A surface that combines exposed backbone, nonpolar side chains and carboxylates poses a mixed chemical problem, since a binder must compensate for the water it strips from each polar group while fitting closely against the rest. The site studied here, a strand beside a helix, belonged to a HicB-like antitoxin of toxin-antitoxin system domain-containing protein from Chloroflexota. The binder was a nanobody (VHH).

Target sequence: MDRMAVATGLKYPAIIDGELGGYGVIIPDIPGVCGAMGDTVDEALTNAEEVLKIFVELIEADGGVVPPPSDPATLELEPGEMIAYVPLRVTAPTA

Starting nanobody: QVQLAETGGGLVQPGGARTLSCAASESILSTFDVGWYRQAPGKPRELVAEITTDGRITYGDSLKGRFTISRDNAANTVNLQMNNLAPEDTALYYCNAEYRGENIRLRYWGQGTQVTVSS

Here is the predicted structure of the unmutated complex.
């Protein structure tokens, strides 16, 4: 059976910092450090989608509960930081 | 939830020994490098020992020979045996799990267990 990543309709707020050639992204709703990097914002966000999917797959394999996305209004940003959204995509259920 | 649970801390006399244990899920042990860090008051957190998914071990500077890290797959723990403890080993000891990936980072810390070496 083919496995495809599909949108769940959930999206997680993410904090982006840096500049061209060195962007970092952190997803604060995920415990510990869950983040990604890229030369551009788009690359960093694409990598952040991948790391979020990896985390969710790990938690579901252990039978755990994935933290829900929070309201980005609760985030306190430092100068130069931006907010973006990282969609949660999962391997499509087959049953 | 990713859960790392440390046990085994406490008060120990100089020259004594202690084993710390980090309980982690089978998924964490199969996909993450797991290790021990410590932080003494006023000092940066430092590596004590780490064991990779394929069994490679790294020790922090000057800890080789006194400290031994091992994985117990039946118990789902990563253990740190500490021997010949001295007051400078007093610290909060943290379990750490790190996923290796290019341009991504998943890293988790336990809450820590205190080891206090006093005369």
């Amino acid at each position: 059976m083919d496995r495809m990543a599909v949108a769940t309709g959930l999206k997680y707020p993410a904090i982006i910092d840096g500049e061209l050639g060195g962007y970092g992204v952190i997803i604060p709703d995920i415990p510990g450090v869950c983040g990604a990097m890229g030369d551009t914002v788009d690359e960093a966000l694409t990598n952040a989608e991948e790391v979020l999917k990896i985390f969710v797959e790990l938690i579901e394999a252990d039978g755990g509960v994935v933290p829900p996305p929070s309201d980005p209004a609760t985030l306190e940003l430092e100068p130069g930081e931006m907010i973006a959204y990282v969609p949660l995509r999962v391997t499509a259920p087959t049953a | 939830q990713v859960q790392l649970a440390e046990t085994g801390g406490g008060l120990v006399q100089p020259g004594g020994a202690r084993t710390l244990s980090c309980a982690a899920s089978e998924s964490i042990l199969s996909t993450f490098d797991v290790g021990w860090y410590r932080q003494a008051p006023g000092k940066p957190r430092e590596l004590v020992a780490e064991i990779t998914t394929d069994g490679r071990i790294t020790y922090g500077d000057s800890l080789k020979g006194r400290f031994t890290i091992s994985r117990d797959n039946a118990a789902n723990t990563v253990n740190l045996q500490m021997n010949n403890l001295a007051p400078e080993d007093t610290a909060l000891y943290y379990c750490n799990a790190e996923y290796r990936g290019e341009n991504i980072r998943l890293r988790y810390w336990g809450q820590g267990t205190q080891v206090t070496v006093s005369s």

Structures and binding changes alike were computed, not measured in the laboratory. Numbering ran sequentially along each chain, without an antibody scheme.

At the start, the nanobody's CDR3 loop formed backbone hydrogen bonds with target Val33, Gly35 and Met37, while CDR1 met the target helix near Leu58 and Asp62. Each design was made from the best sequence so far, called the template.

## Design 1: L106K

Against the target, the L106K variant was predicted to perform far worse than the template. Leu106 of CDR3 had rested against target Cys34, Val51 and Phe55, whereas the lysine variant could not be placed reliably. The likely cause was the cost of burying a charge among nonpolar side chains. The starting sequence remained the template.

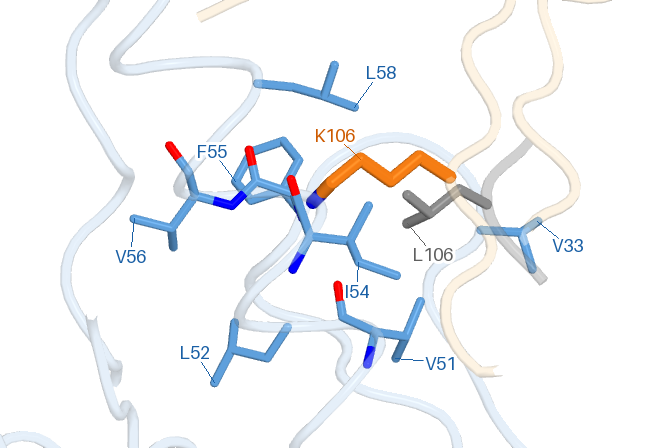
L106K laid onto the template's pose near target Val51, Ile54 and Phe55, with the old side chain gray, the new one orange and target residues blue. Only one of the repeated predictions is pictured each time, with dashes for its possible hydrogen bonds; only those that persist from model to model count as bonds in the text.

## Design 2: S27Y/R107M

In a word, the prediction for S27Y/R107M was better. Ser27 of CDR1 had hydrogen bonded to target Asp62; the larger tyrosine lay along target Glu57, Leu58 and Ala61 and hydrogen bonded to Glu57. In CDR3, Met107 preserved arginine's packing and backbone bond with target Val33, and several contacts shifted elsewhere. Broader coverage of the helix was a plausible benefit, although neither replacement was tested alone. This design became the template.

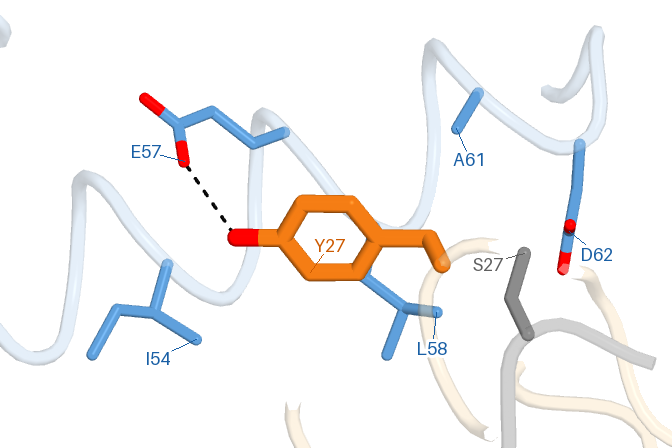
S27Y with target Glu57, Leu58, Ala61 and Asp62.

## Design 3: Y27F/R105Y

Y27F/R105Y on the target was a probable large impairment, and no dependable complex emerged. Phenylalanine lacked the hydroxyl of binder Tyr27, which had hydrogen bonded to target Glu57. Binder Arg105 had bonded to target Gly35 through its backbone, as tyrosine could in principle, but the replacement removed a positive charge near an acidic protein. Either change might have been responsible, and neither was kept.

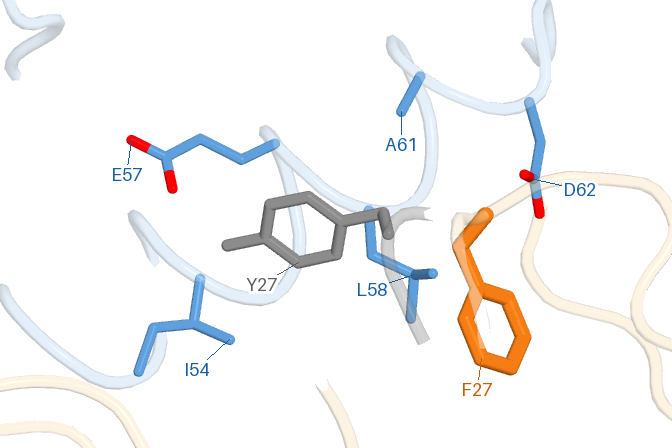
Y27F laid onto the template's pose beside target Glu57, Leu58 and Ala61.

## Design 4: Y99S/L106G

According to the model, Y99S/L106G probably lowered affinity greatly. In the template's CDR3, Tyr99 had touched target Ile54, and Leu106 had fitted against target Cys34, Ile54 and Phe55. The variant had no well-defined binding mode. Both replacements removed nonpolar bulk, and glycine may also have loosened the paired strand. The template was unchanged.

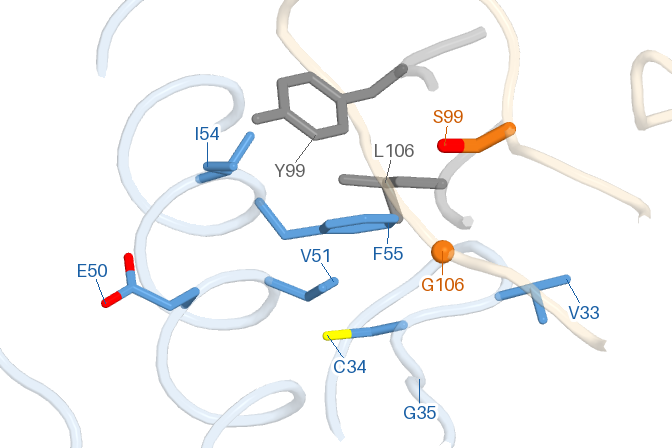
Y99S and L106G with target Cys34, Val51, Ile54 and Phe55.

## Design 5: N103D/Y108A

The N103D/Y108A variant performed far worse than the template in the prediction and was discarded. In CDR3, Asn103 had paired with target Met37, while Tyr108 had covered target Pro31 and Gly32 and hydrogen bonded to the Pro31 backbone. The variant's position was uncertain. Alanine could supply neither ring nor hydroxyl, and aspartate may have been repelled by target Asp39 and Glu43, but the effects could not be separated.

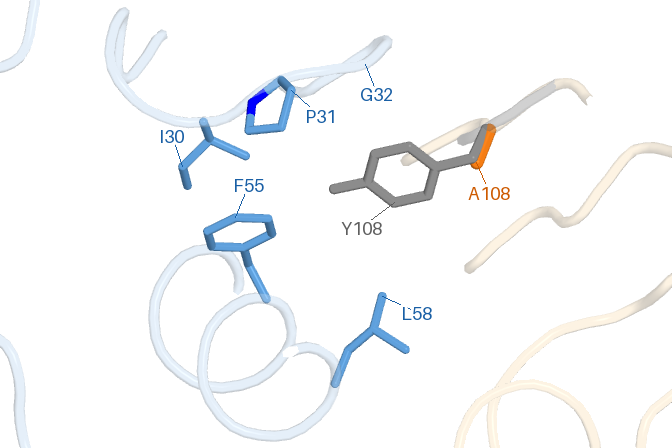
Y108A laid onto the template's pose near target Pro31, Gly32 and Phe55.

## Design 6: Y27R/L106Y

Put briefly, the computed result for Y27R/L106Y was much worse. Binder Arg27 gave up target Glu57 but formed a salt bridge with Asp62 and a hydrogen bond to the Ala61 backbone. Binder Tyr106 kept target Cys34 and Phe55, lost Ile54, and reached Val33 and the Pro31 backbone. Binder Ile104 also lost target Ala36.

New polar contacts therefore did not guarantee a better design. The ring may have fitted the leucine's space poorly, although the contacts did not settle the cause. The template was retained.

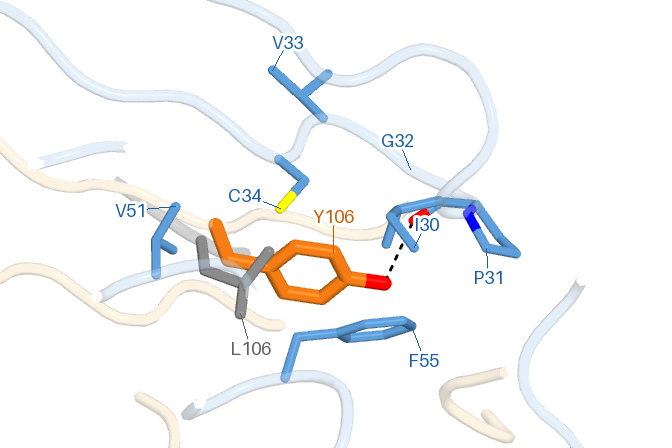
L106Y with target Pro31, Val33, Cys34 and Phe55.

## Design 7: F32W/N103K

F32W/N103K on the target was a probable improvement. In CDR1, Phe32 had touched target Ile54, whereas Trp32 leaned on target Leu58. In CDR3, Lys103 kept asparagine's packing and backbone bond with target Met37 and added salt bridges to Asp39 and Glu43. Binder Leu106 also regained target Val51, and binder Tyr108 reached target Cys34. Charge complementarity offered a reasonable explanation, though the tryptophan may have contributed. Both replacements entered the template.

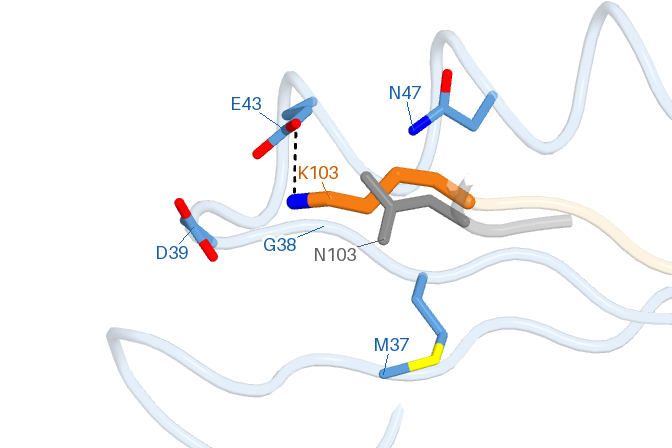
N103K with target Met37, Asp39 and Glu43.

## Design 8: Y99F/G101E

The model indicated that Y99F/G101E probably reduced affinity sharply. Binder Phe99 met target Ile54 as tyrosine had, and CDR3 position 101 made no persistent contact before or after. Elsewhere, binder Tyr27 lost its packing with target Glu57 and Ala61, and binder Tyr108 exchanged target Cys34 for Phe55. Contacts at the replaced positions did not explain the result; glutamate may have restricted the loop or added an unfavorable charge. The pair was dropped.

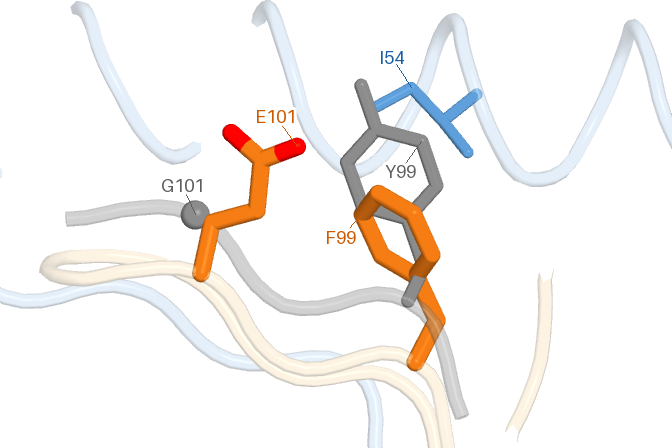
Y99F and G101E with target Ile54.

## Design 9: K103R

Against the target, the K103R variant was predicted to perform on par with the template. Binder Arg103 retained the backbone bond to target Met37 and the salt bridge to Asp39. It lost the Glu43 bridge and the Met37 packing but gained contact with target Asn47. Either long cationic side chain apparently suited this acidic patch, and lysine stayed in the template.

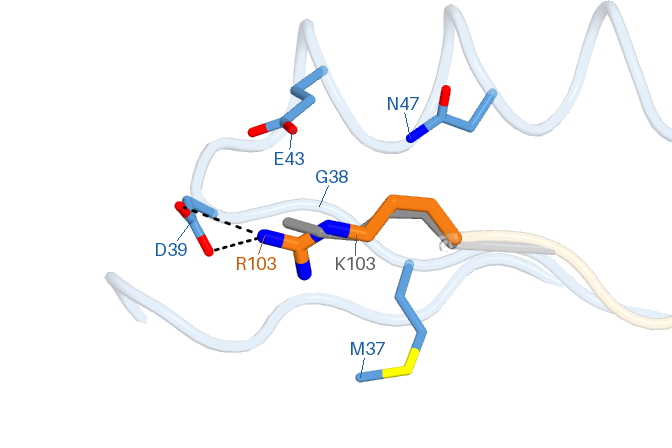
K103R with target Met37, Asp39, Glu43 and Asn47.

## Design 10: Y27V/Y108L

In short, the prediction for Y27V/Y108L was far worse. Binder Tyr27 had spanned target Glu57, Leu58 and Ala61, and binder Tyr108 had linked the target's Pro31 loop with Cys34 and Leu58. No trustworthy arrangement was found for the variant. The smaller aliphatic side chains presumably lacked the reach or hydrogen bonding needed at one or both sites, and both tyrosines stayed.

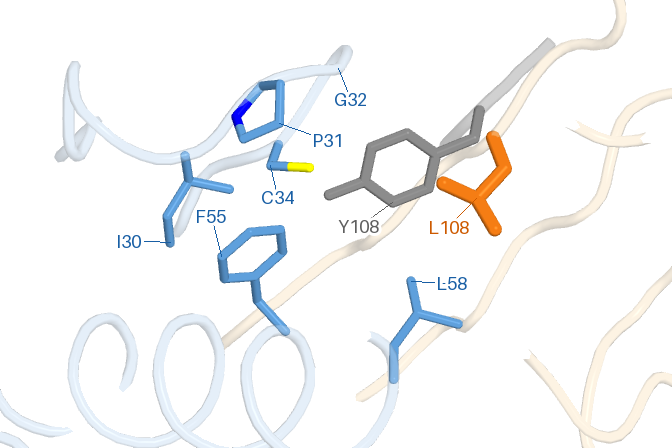
Y108L laid onto the template's pose near target Pro31, Gly32, Cys34 and Leu58.

## Design 11: Y27T/L106V

Y27T/L106V on the target was a probable impairment. Binder Thr27 touched only target Leu58, while binder Val106 kept target Cys34 and Val51 but no longer reached Ile54 or Phe55. The hydrogen bond from framework Ser25 to target Asp62 also disappeared. The shorter, branched side chains seemed to preserve the binding mode while covering less of the helix. Neither was carried forward.

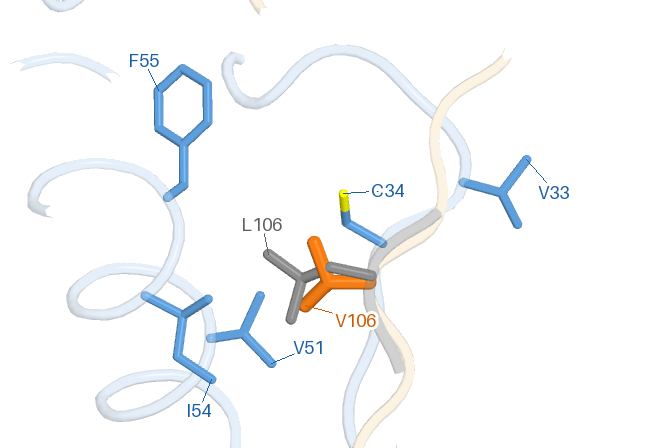
L106V with target Cys34, Val51, Ile54 and Phe55.

## Design 12: Y99R

According to the model, Y99R probably raised affinity for the target. Arg99 of CDR3 lay against target Ile54, just as tyrosine had, so the contacts did not account for the gain. Arginine's methylene groups can pack while its charged end remains solvated, and general attraction to the acidic helix may have helped, although no salt bridge appeared. This design became the template.

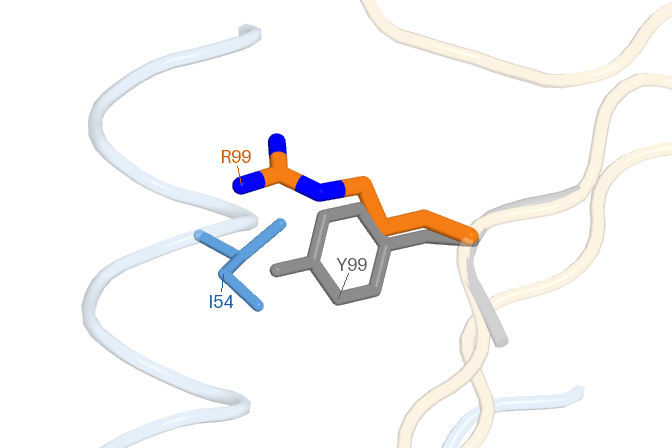
Y99R with target Ile54.

## Design 13: R99A/I104Q

The R99A/I104Q variant was computed to perform far worse than the template, and its orientation on the target was unresolved. Alanine removed the charge of binder Arg99 and most of the chain that had met target Ile54. Glutamine put a polar amide where Ile104 of CDR3 had nestled against target Ala36, Asn47 and Val51. Either could have weakened the nonpolar packing, and the template stood.

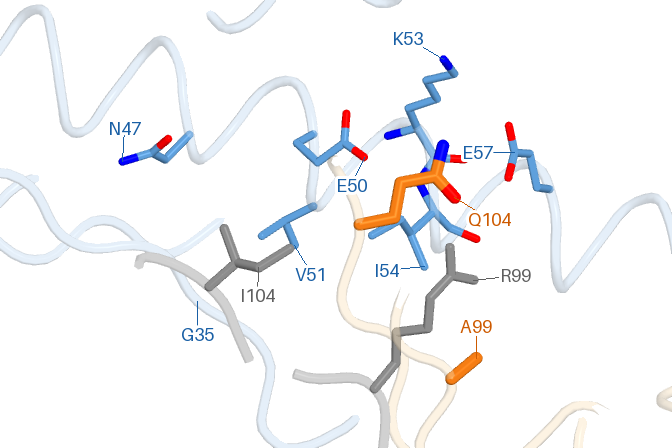
R99A and I104Q laid onto the template's pose near target Asn47, Val51 and Ile54.

## Design 14: Y27D/Y108K

Summed up briefly, the forecast for Y27D/Y108K was much worse, with no credible complex. Binder Tyr27 had lain along target Glu57, Leu58 and Ala61, where aspartate would probably face repulsion. Lysine placed a charge where the ring of binder Tyr108 had covered the largely nonpolar surface of target Pro31, Gly32, Cys34 and Leu58. Their separate costs were unknown, and neither was adopted.

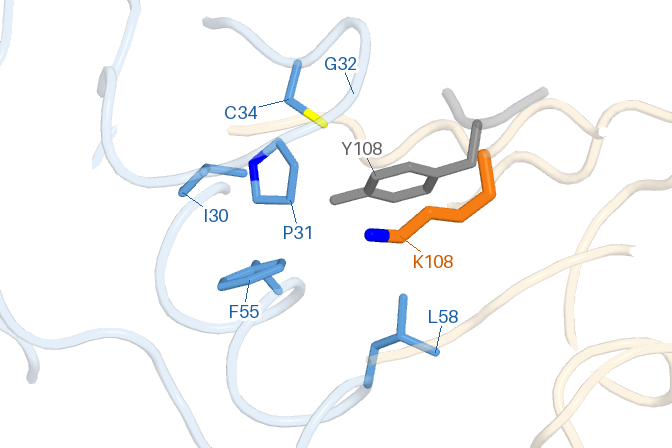
Y108K laid onto the template's pose near target Pro31, Gly32, Cys34 and Leu58.

## Design 15: Y108L

Y108L on the target was a probable severe impairment. Binder Leu108 kept target Leu58 but lost the packing with Pro31, Gly32 and Cys34 and the hydrogen bond to the Pro31 backbone. Binder Val2 and Tyr27 also lost target Leu58 and Glu57, respectively. This design isolated one replacement from design 10 and suggested that hydrophobicity alone could not substitute for tyrosine's ring and hydroxyl. The template kept Tyr108.

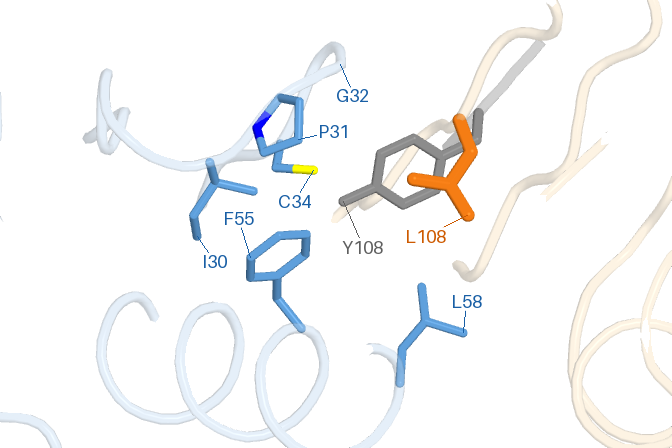
Y108L with target Pro31, Gly32, Cys34 and Leu58.

## Design 16: Y27I/R105V

By the model's estimate, Y27I/R105V probably lowered affinity substantially. Binder Tyr27 had covered target Glu57, Leu58 and Ala61, and binder Arg105 had paired with target Gly35, but the variant could not be positioned with confidence. Because valine generally suits strands, loss of the positive charge or of the aromatic ring seemed likelier than an unsuitable backbone. Neither replacement was kept.

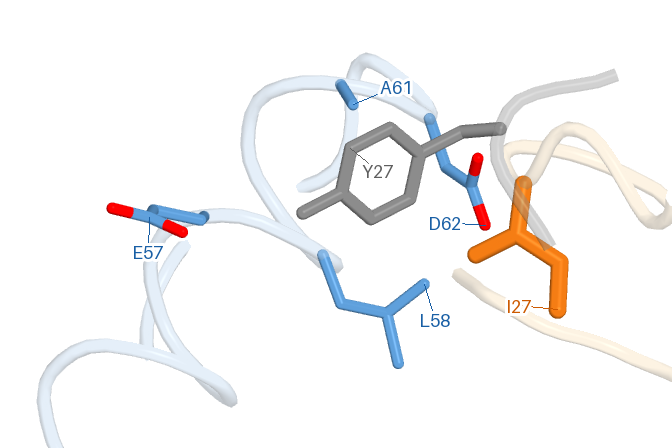
Y27I laid onto the template's pose beside target Glu57, Leu58, Ala61 and Asp62.

## The resulting nanobody

Design 12 was the best overall. It carried S27Y/F32W/Y99R/N103K/R107M and was predicted to be far better than the starting nanobody, with a confidently modelled interface.

Final sequence: QVQLAETGGGLVQPGGARTLSCAASEYILSTWDVGWYRQAPGKPRELVAEITTDGRITYGDSLKGRFTISRDNAANTVNLQMNNLAPEDTALYYCNAERRGEKIRLMYWGQGTQVTVSS

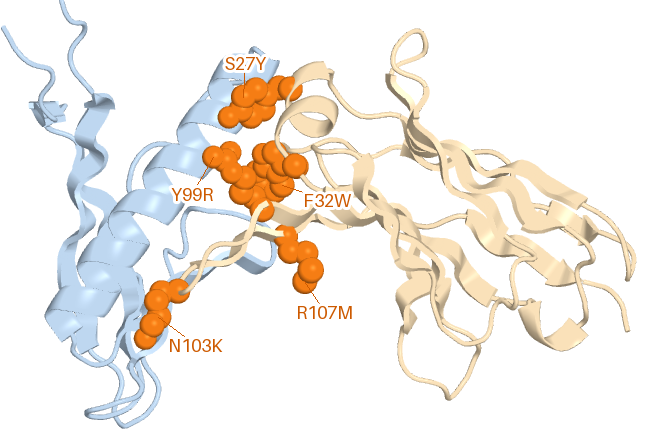
The whole final complex, with the target pale blue, the binder pale orange and side chains that differ from the start as orange spheres.

The predictions favored a CDR3 whose backbone at positions 103, 105 and 107 paired with target Met37, Gly35 and Val33, leaving nonpolar Ile104 and Leu106 to pack between the target's strand and helix. The clearest side-chain requirements were binder Leu106, where every design with a replacement fared worse, and binder Tyr108, which met the target's Pro31 loop.

Around this core, the predictions favored lysine or arginine at binder position 103, facing target Asp39 and Glu43, and arginine at binder position 99, beside target Ile54. They also supported aromatic Tyr27 and Trp32 in CDR1 against target Leu58 and retention of binder Ile104 and Arg105, although that evidence came only from paired replacements.

The changes to avoid, on these predictions, were a charge at binder position 106 and loss of the tyrosine at 108. With less certainty, they also disfavored resizing Leu106, shrinking Tyr27, and adding acidic residues at binder positions 27, 101 or 103 against an already acidic target.